# Fitting an antibody to the PTB domain of Docking protein 1

This site on the IRS-type PTB domain of human Docking protein 1 mixes arginines and glutamates with leucines, prolines and exposed backbone. A binder has to cover the nonpolar surface while finding partners for the polar groups it takes out of water. All structures and binding effects described here are computed, and none has been measured.

Target sequence: EGSQFWVTVQRTEAAERCGLHGSYVLRVEAERLTLLTVGAQSQILEPLLSWPYTLLRRYGRDKVMFSFEAGRRCPSGPGTFTFQTAQGNDIFQAVETAIHRQKAQGKAG

Starting antibody Fv: VH: QVQLVQSGAEVKKPGASVKVSCKAFGYDFTSRLIHWVRQAPGQGLEWVGWISPRTGDTNYAQKFQGRVTMTRDTSISTAYMELSRLRSDDTAVYYCARRLTDINGFAIWGQGTMVTVSS VL: DIQMTQSPSSVSASVGDRVTIACRASESIVDSLNWYQQRPGKAPQLLIYAASNLHSGVPSRFSGSGSGTDFTLTINSLQPEDFATYYCQQNLVLPFTFGGGTKLEIK

A model of the two together, with the target as the first chain:
Amino acid sequence: EGSQFWVTVQRTEAAERCGLHGSYVLRVEAERLTLLTVGAQSQILEPLLSWPYTLLRRYGRDKVMFSFEAGRRCPSGPGTFTFQTAQGNDIFQAVETAIHRQKAQGKAG
Amino acid sequence: QVQLVQSGAEVKKPGASVKVSCKAFGYDFTSRLIHWVRQAPGQGLEWVGWISPRTGDTNYAQKFQGRVTMTRDTSISTAYMELSRLRSDDTAVYYCARRLTDINGFAIWGQGTMVTVSS
Amino acid sequence: DIQMTQSPSSVSASVGDRVTIACRASESIVDSLNWYQQRPGKAPQLLIYAASNLHSGVPSRFSGSGSGTDFTLTINSLQPEDFATYYCQQNLVLPFTFGGGTKLEIK
């Protein structure tokens, strides 16, 4: 359903509010970012939180992280979610591509 | 076993306030948000807001802004919802609810607290 | 706010029937739709999450489908315990919003 990346949640007030700590999978879906948890023996990824691109205020990356700021209407509530990863550029490009495709579909309809 | 247990029914006059409690059992109370949902008699469901038990942060539906206050006491694993300046159309069953870690819907509900507002 | 519209508001059916309940969102909610069953005097119970996933312990005669704005709950081979009110709910955007409900009654 989209590119998936192993990430580690960096401590922020927003992450603490949501009880997030440790490692997760971040999936770049067509209309949203989804954070998934992985069971100890499971091959099944289970969604935990989602952020529609239309509700993100900003997002960015560097060599060691990917980060976004959620708006107030996100189910998680507002604030910054930062993920430690060596694949920050890959995640950023995947998000840029998904947003571009979403805008193209809306204009075409 | 994960369970949410709510305080008993309340009868109030217009203009008063009510405070409903929701005690959590069987899990780390601070691990997930507590949501509040209400249902007027014979009517559908309406989301009121949520509270983070870990941080105390809240998020309220705009309809309730200025009248609802959600708090919690982590020492007794209890969330509270207080609704002020009560009106007759606030008569409803008030539920607390949470989702499971692995599931995106409300899988765990309290039993509900009937709040009746009448003169 | 995203409005959720359910239809029909009520339905009469017999044990063994197939029943379909529709839910429409005022704008795309992707697959962020849940279905609940509520029996009289009881709290709602989760049936289906993310449009089509059966919650643990829910009988396989229940199924959900749809994405975007149009969603369907189907009950195959209706049983006596299925007579209840059913609600859809979106959880993509705050405030979370529910459909008006569909009351399923025994014929």
């Amino acid at each position: 359903e989209g590119s998936q990346f192993w990430v580690t949640v960096q401590r922020t007030e927003a992450a603490e509010r949501c009880g997030l700590h440790g490692s997760y999978v971040l999936r770049v879906e067509a209309e949203r970012l989804t954070l998934l948890t992985v069971g100890a023996q499971s091959q099944i990824l289970e969604p935990l939180l989602s952020w529609p691109y239309t509700l993100l205020r900003r997002y960015g990356r560097d060599k060691v992280m990917f980060s976004f700021e959620a708006g107030r209407r996100c189910p998680s509530g507002p604030g910054t979610f930062t993920f430690q990863t060596a694949q920050g550029n890959d995640i950023f490009q995947a998000v840029e591509t998904a947003i571009h495709r979403q805008k193209a579909q809306g204009k075409a309809g | 076993q994960v369970q949410l247990v709510q305080s008993g029914a309340e009868v109030k006059k217009p203009g008063a306030s009510v405070k409903v409690s929701c005690k959590a059992f069987g899990y780390d109370f601070t691990s997930r948000l507590i949501h509040w949902v209400r249902q007027a008699p014979g009517q559908g469901l309406e989301w009121v807001g949520w509270i983070s038990p870990r941080t105390g942060d809240t998020n309220y539906a705009q309809k309730f802004q200025g009248r609802v206050t959600m708090t919690r006491d982590t020492s007794i694993s209890t969330a509270y919802m207080e609704l002020s300046r009560l009106r007759s159309d606030d008569t409803a069953v008030y539920y607390c609810a949470r989702r499971l870690t692995d599931i995106n819907g409300f899988a765990i509900w309290g039993q509900g607290t009937m709040v009746t507002v009448s003169s | 706010d995203i409005q959720m519209t359910q239809s029909p508001s009520s339905v009469s059916a017999s044990v063994g029937d197939r029943v379909t309940i529709a839910c429409r969102a005022s704008e795309s909610i992707v697959d962020s739709l849940n279905w609940y069953q509520q029996r009289p005097g009881k709290a709602p119970q989760l049936l289906i999450y993310a449009a089509s996933n059966l919650h643990s312990g829910v009988p396989s005669r229940f199924s959900g489908s749809g994405s975007g704005t149009d969603f369907t709950l189907t009950i195959n081979s209706l049983q006596p315990e299925d007579f209840a009110t059913y609600y859809c709910q979106q959880n993509l955007v705050l405030p979370f919003t529910f459909g008006g409900g569909t009351k399923l009654e025994i014929k």

Numbering is sequential along each chain. Antibody residues are labelled heavy or light, and all others belong to the target. Each step mutates the reference, the best design so far.

## The Glu46 strand and its surroundings

We begin with heavy D102P and light S32N/V93M. Heavy Asp102 lies against the like-charged Glu46, light Ser32 hydrogen-bonds to target Arg32, and light Val93 touches Leu55 and Arg73. The variant shows a large loss in predicted affinity. Proline and methionine keep the old packing partners, but the asparagine loses the Arg32 bond, and heavy Asp57 loses its salt bridge to Arg17. Proline may reshape CDR-H3, though the blame cannot be assigned.

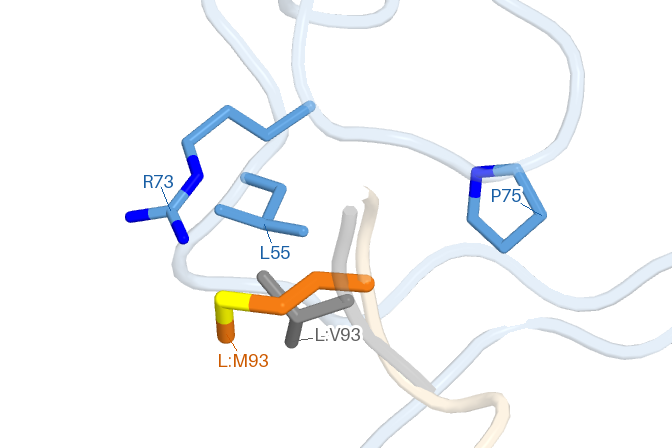
Light V93M near Leu55, Arg73 and Pro75, with the old side chain gray, the new one orange and target residues blue. Only one of the repeated predictions is pictured each time, with dashes for its possible hydrogen bonds; only those that persist from model to model count as bonds in the text.

Heavy L33D/N104F replaces a leucine that grazes Arg17 and Pro75 and an asparagine that just reaches Leu48. With both present, the hold on the target is predicted to loosen sharply. No reliable binding geometry emerges, so contacts cannot explain the result. Burying a carboxylate at heavy 33 is one possible cost.

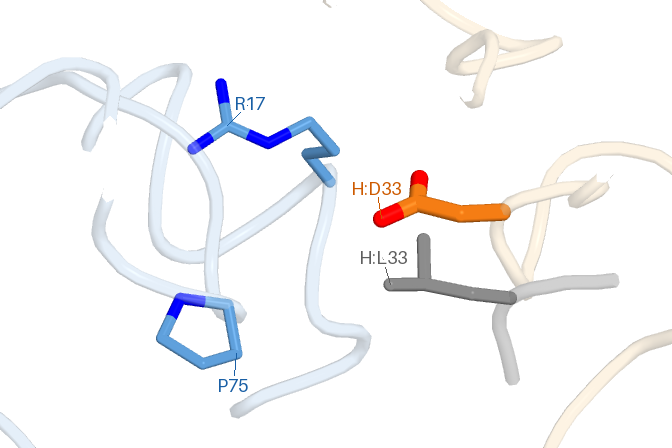
Heavy L33D near Arg17 and Pro75.

Next come heavy R99M and light V93I. The arginine hydrogen-bonds to the Leu48 backbone, and the valine rests on Leu55 and Arg73. Here predicted binding stays about steady. Isoleucine keeps both partners, while methionine has no lasting contact. Heavy Thr101 now engages Pro47 and Leu48, perhaps compensating.

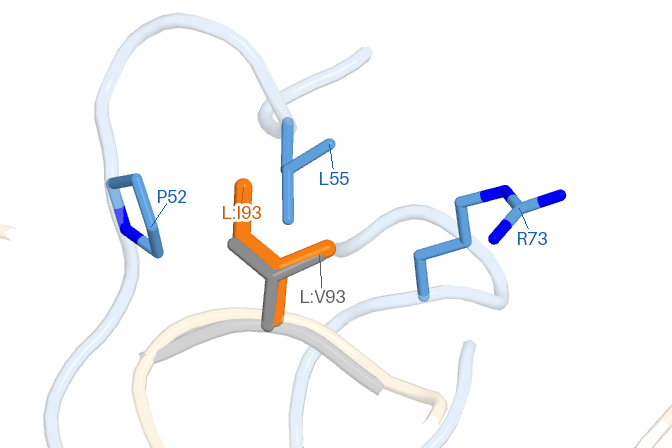
Light V93I with Pro52, Leu55 and Arg73.

Heavy N104R and light S32N alter the asparagine near Leu48 and the serine bonded to target Arg32. Our calculations indicate that the pair disfavors complex formation. The arginine forms a salt bridge with Glu46 and the Arg32 bond survives, but heavy Arg54, Asn59 and Arg99 lose their bonds to target backbone. Those losses may outweigh the new charge pair.

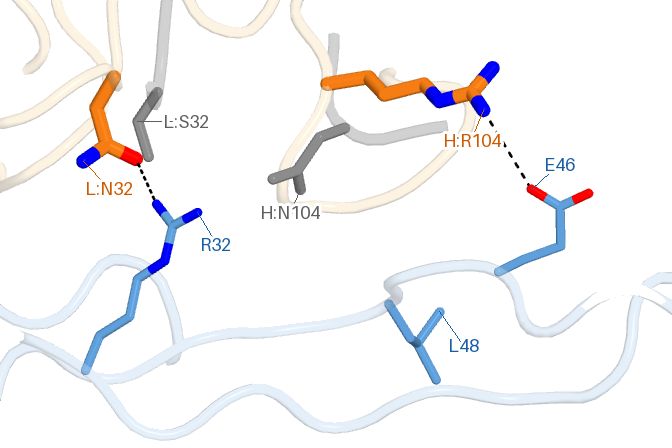
Light S32N and heavy N104R with target Arg32, Glu46 and Leu48.

Now take heavy R32K/D102N with light D31E. Heavy Arg32 skims Cys18, Gly19 and Leu48, heavy Asp102 faces Glu46, and light Asp31 pairs with target Arg32. Computed affinity is essentially unchanged. Heavy Asn102 meets Gly39 and Glu46 without repulsion, but the glutamate loses the salt bridge and the lysine makes no stable contact. Gains and losses plausibly cancel.

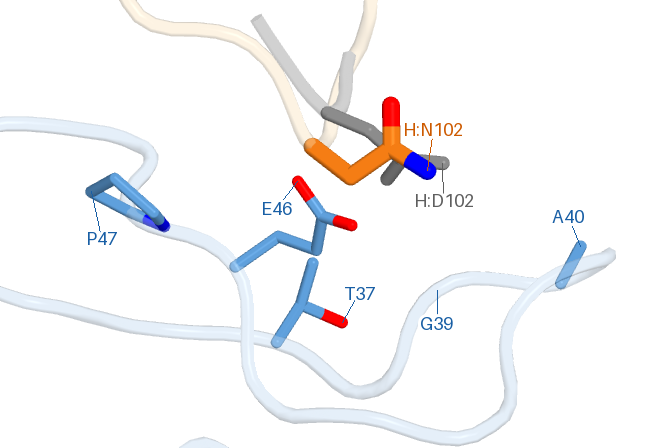
Heavy D102N near Gly39, Glu46 and Pro47.

Heavy T101M/N104I and light N91I change marginal contacts: heavy Thr101 with Thr37, Pro47 and Leu48, heavy Asn104 with Leu48, and light Asn91 with Pro75. With these mutations, the grip is expected to loosen. Only heavy Ile104 gains real packing, against Pro47 and Leu48. Meanwhile CDR-H2 loses hydrogen bonds to the backbone of Glu16, Arg17 and Pro75, probably the greater cost.

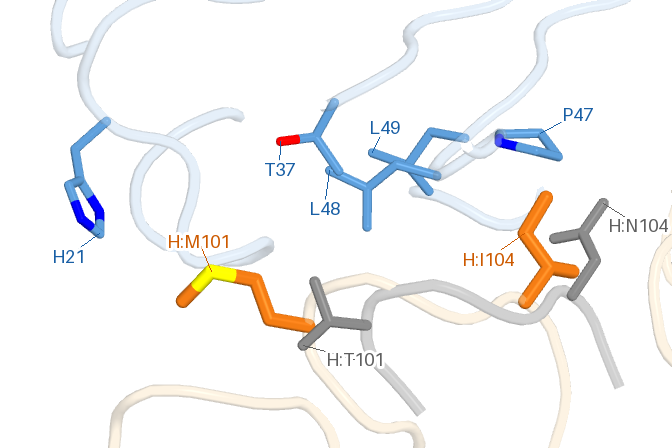
Heavy T101M/N104I near His21, Pro47 and Leu48.

Heavy D102I/A107S replaces the aspartate beside Glu46 and an alanine with no regular target contact. Here modelled binding falls. The isoleucine only brushes Pro47, and heavy Arg99 lets go of the Leu48 backbone. Removing a repulsive charge is apparently not enough. The starting design remains the reference.

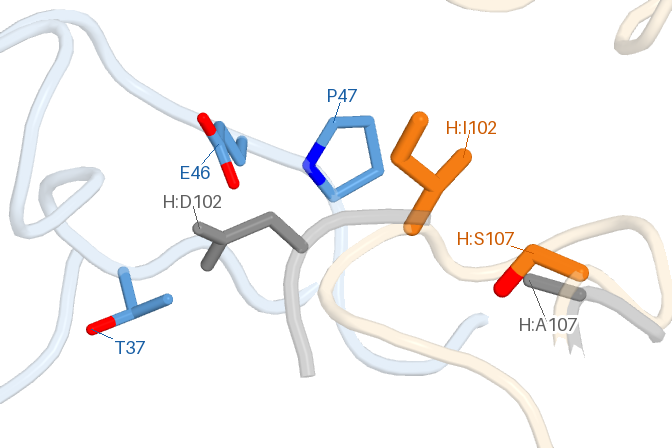
Heavy D102I/A107S with Thr37, Glu46 and Pro47.

## Between the Arg17 helix and the strand

Consider heavy L33F/D102F with light L92F. Heavy Leu33 scarcely reaches Arg17 and Pro75, heavy Asp102 abuts Glu46, and light Leu92 covers Pro52. The calculations indicate that this set favors complex formation, and it becomes the reference.

Heavy Phe33 lies against Arg17 and Cys18. Heavy Phe102 spans Cys18 and Leu49 while its backbone bonds to that of Leu48, which heavy Arg99 releases. Heavy Ile103 settles onto Pro47 and Leu49, and light Phe92 stays on Pro52. Filling the space between helix and strand while removing the repulsion likely helps, although no single mutation can take the credit.

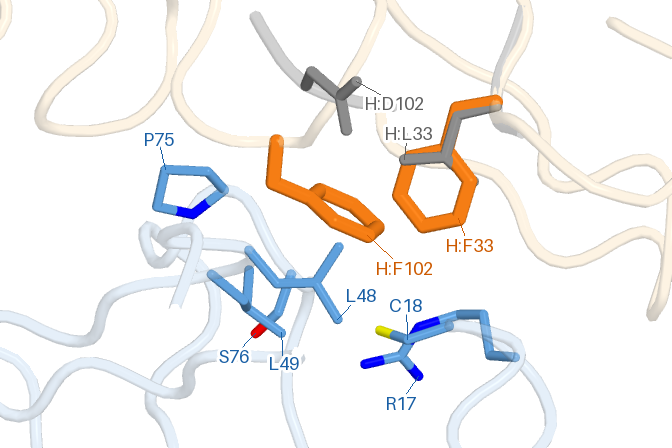
Heavy L33F/D102F near Arg17, Cys18, Leu48 and Leu49, with the old binder laid onto the new pose.

## The rim of the interface

Heavy N104R and light I29V change residues that have no persistent target contact in this reference. The variant shows about the same predicted affinity. Neither new side chain engages the target, and the arginine makes no bridge to Glu46, which probably explains the indifference.

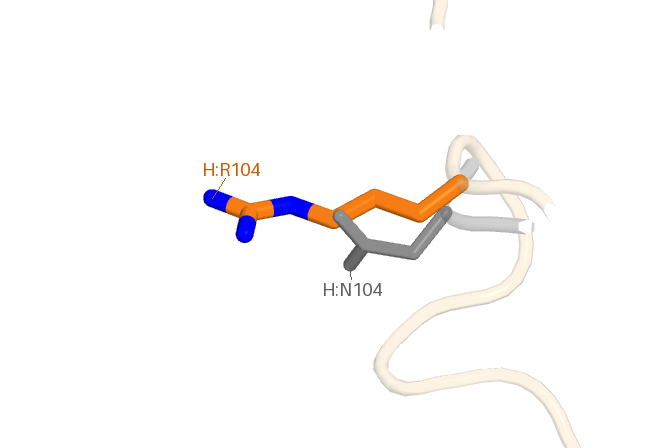
Heavy N104R, with no target residue close enough to draw.

Heavy D28N/R32K alters two CDR-H1 residues that also stand clear of the target. With this pair present, the hold is predicted to tighten, and both mutations are carried forward. Neither new residue makes a steady contact, so the interface offers no direct explanation.

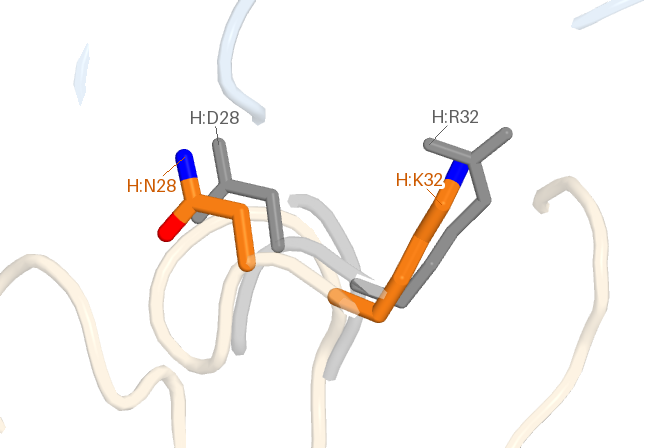
Heavy D28N/R32K, with no target residue within drawing distance.

## The Pro75 loop and the strand edge

Heavy W50Y comes with light F92L/L94Y. Heavy Trp50 lies on Arg17 and Gly77, and light Phe92 on Pro52. Light Leu94 covers Arg73 through Pro75 and bonds to Arg73 through its backbone. Here the mutations lower predicted binding. The light chain replacements keep their contacts, with light Tyr94 adding a bond to the Pro75 backbone, but heavy Tyr50 only grazes Gly77 and Pro78. Losing the broad indole against Arg17 is the likeliest cause.

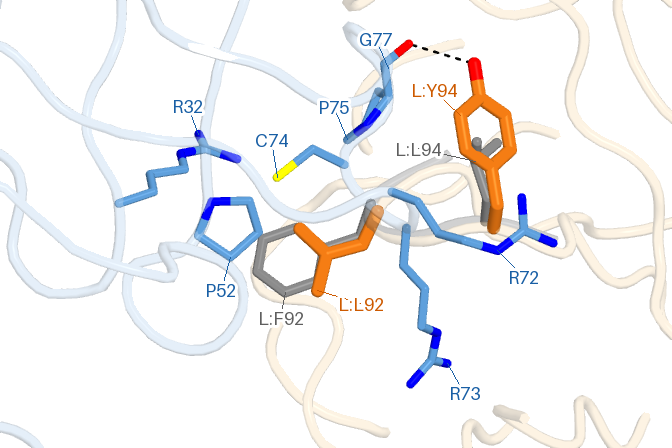
Light F92L/L94Y near Pro52, Arg73, Cys74 and Pro75.

Heavy R99A/N104R removes an arginine that now just brushes Pro75 and replaces an asparagine with no steady partner. By our calculations the pair favors the complex, and it becomes the reference. The alanine stays off the target, heavy Arg104 forms a salt bridge with Glu46, and heavy Trp50 and Asn59 gain hydrogen bonds to the Pro75 backbone and Arg72, respectively. Both earlier variants with heavy N104R retain heavy Arg99 and fail to improve, so removing it may relieve crowding or repulsion within CDR-H3.

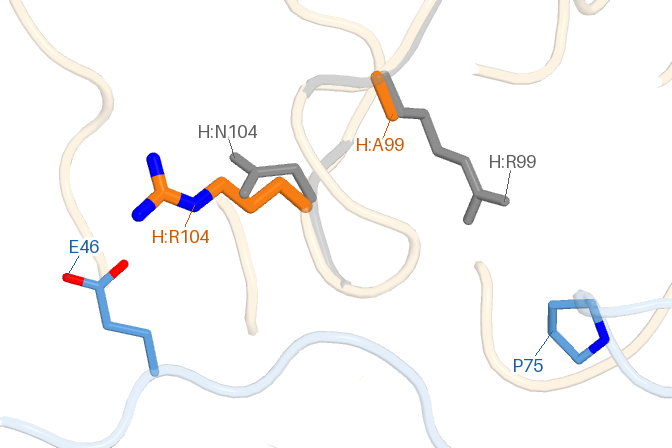
Heavy R99A/N104R with Glu46 and Pro75.

In heavy N59F/T101M, the old asparagine hydrogen-bonds to the backbone and side chain of Arg72, and the threonine touches Leu48. The variant gives no clear change in computed affinity. Phenylalanine cannot make those bonds, while methionine reaches Glu46 as well as Leu48. Added packing may offset the polar loss.

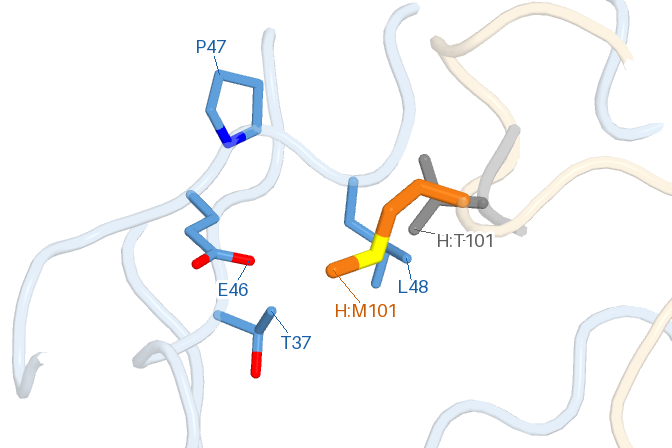
Heavy T101M near Glu46, Pro47 and Leu48.

Heavy F102T and light F92L remove the ring on Cys18 and Leu49 and the ring on Pro52. With both in place, the grip is expected to hold. Threonine keeps the Leu49 contact and the backbone pairing with Leu48, and adds a side-chain bond to that backbone. Leucine still covers Pro52. Neither position seems to require an aromatic residue in this setting.

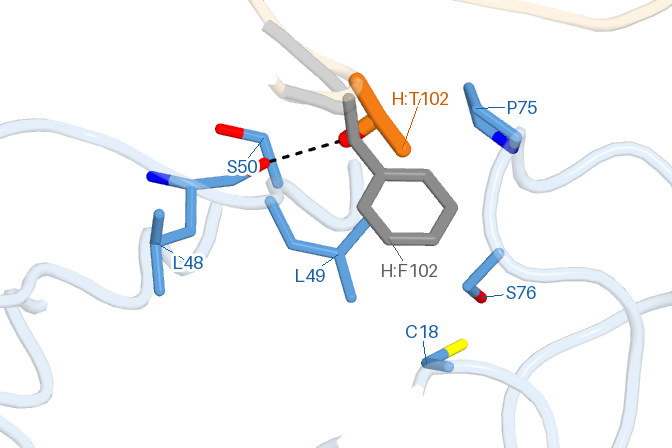
Heavy F102T near Cys18, Leu48 and Leu49.

## The helix face and the Pro47 to Pro52 stretch

Heavy R54K/D57Q changes the arginine resting on Glu16 and the aspartate paired with Arg17. Here modelled binding stays roughly level. Lysine still lies on Glu16, and glutamine hydrogen-bonds to Glu13 and Arg17. Neutral hydrogen bonds appear able to replace this salt bridge.

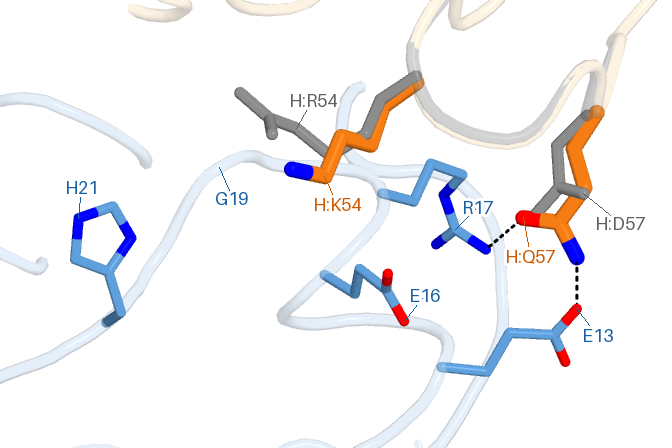
Heavy R54K/D57Q near Glu13, Glu16 and Arg17.

Heavy I103P accompanies light F92L. The isoleucine lies along Pro47 to Leu49, sharing a backbone bond with Leu48, and the phenylalanine sits on Pro52. The calculations find the pair about neutral toward complex formation. Both replacements preserve the packing. Proline, lacking an amide hydrogen, loses the backbone bond, but a new bond from heavy Thr101 to the Pro47 backbone may compensate.

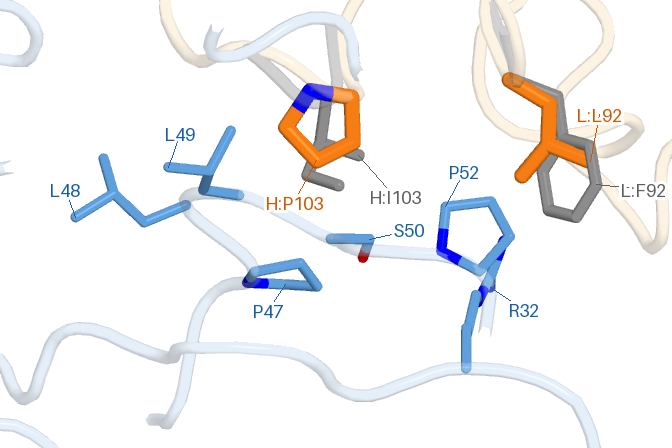
Heavy I103P and light F92L with Pro47, Leu48, Leu49 and Pro52.

## Around Pro75, Cys18 and target Arg32

Light L94S/F96D replaces the leucine covering Arg73 through Pro75 and the phenylalanine on Pro75. The variant shows little change in predicted affinity. Neither replacement covers Pro75, but the serine retains the backbone-mediated bonds to Arg73. Heavy Phe102 now touches Pro75, possibly making up the difference.

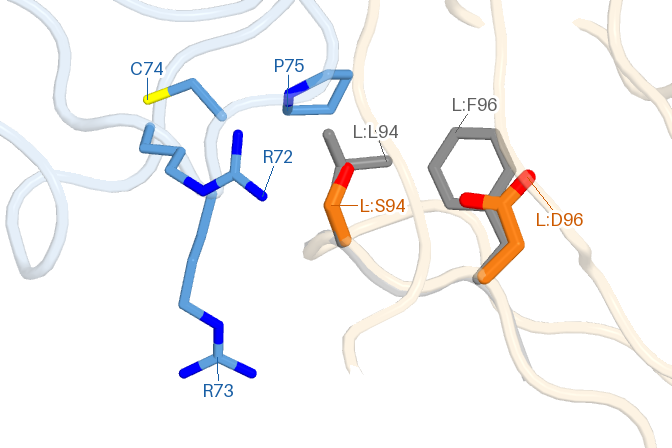
Light L94S/F96D beside Arg72, Arg73, Cys74 and Pro75.

Heavy W50L is paired with light L94E. The tryptophan contacts Arg17 and Gly77 and bonds to the Pro75 backbone, while the leucine lies along Arg73 to Pro75. With these mutations, the hold is predicted to loosen greatly. Heavy Leu50 has no stable contact, and light Glu94 keeps only Arg73. Since serine at light 94 sheds the same packing without evident cost, suspicion falls on losing the tryptophan, though the new charge may contribute.

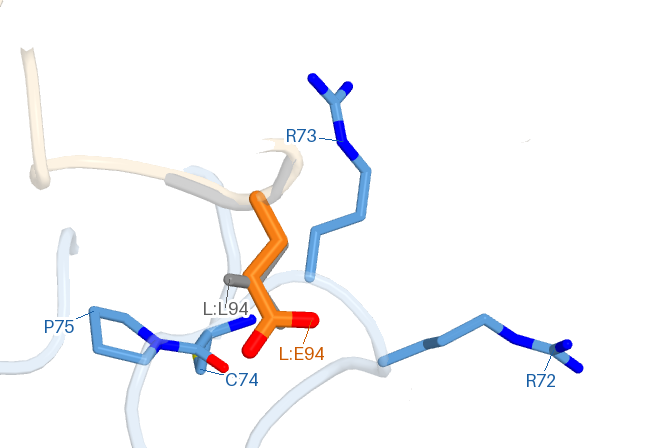
Light L94E beside Arg72, Arg73, Cys74 and Pro75.

Heavy F102Y and light D31N modify the ring on Cys18 and Leu49 and the aspartate paired with target Arg32. Here computed binding remains about the same. Tyrosine keeps the packing and the Leu48 backbone pairing and adds a bond to the Cys18 backbone, while asparagine turns the salt bridge into a hydrogen bond. The effects may be small or may cancel, and the reference stands.

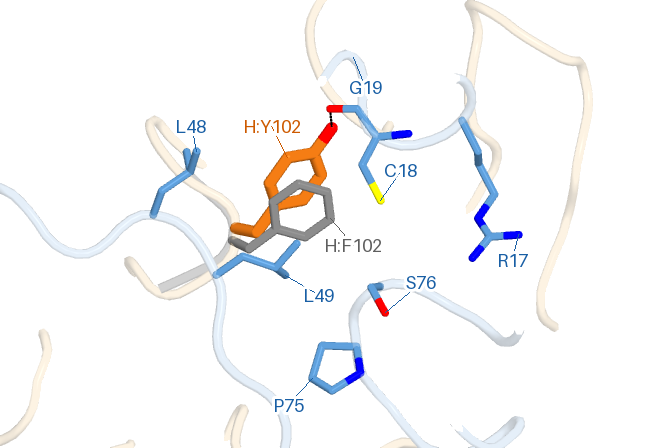
Heavy F102Y near Cys18, Leu48 and Leu49.

## The interface as a whole

The best design carries heavy D28N/R32K/L33F/R99A/D102F/N104R and light L92F. It is predicted to bind far better than the start, with a confidently modelled interface.

Final sequence: VH: QVQLVQSGAEVKKPGASVKVSCKAFGYNFTSKFIHWVRQAPGQGLEWVGWISPRTGDTNYAQKFQGRVTMTRDTSISTAYMELSRLRSDDTAVYYCARALTFIRGFAIWGQGTMVTVSS VL: DIQMTQSPSSVSASVGDRVTIACRASESIVDSLNWYQQRPGKAPQLLIYAASNLHSGVPSRFSGSGSGTDFTLTINSLQPEDFATYYCQQNFVLPFTFGGGTKLEIK

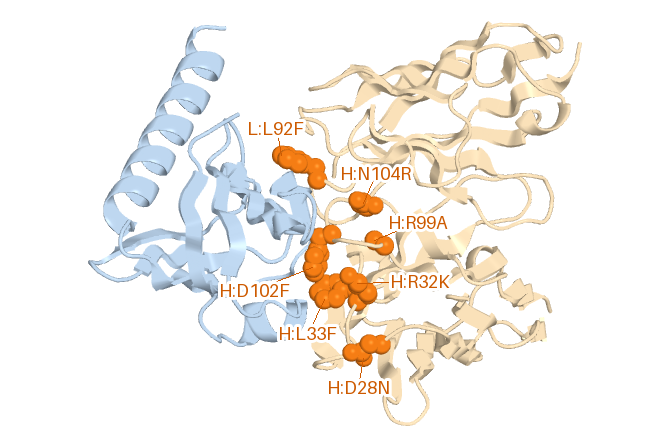
The final complex, with the target pale blue, the binder pale orange and side chains that differ from the start as orange spheres.

Against the Arg17 helix, the predictions favor large aromatic residues: phenylalanine at heavy 33 and tryptophan at heavy 50, which also reaches the Pro75 loop. Heavy 57 can meet Arg17 with an acid or an amide. Along the strand, they favor a CDR-H3 that pairs with the Leu48 backbone, with phenylalanine, tyrosine or threonine at heavy 102 and a nonpolar residue at heavy 103. Arginine at heavy 104 suits Glu46 when accompanied by alanine at heavy 99.

On the light chain, the favored designs offer target Arg32 polar partners at 31 and 32, cover Pro52 with leucine or phenylalanine at 92, and hold Arg73 through the backbone of 94.

The predictions argue against shrinking heavy Trp50, placing an acid at heavy 33, introducing light S32N, or giving up several bonds to target backbone for a local gain. Each warning comes from mutations made in combination, so each remains an inference.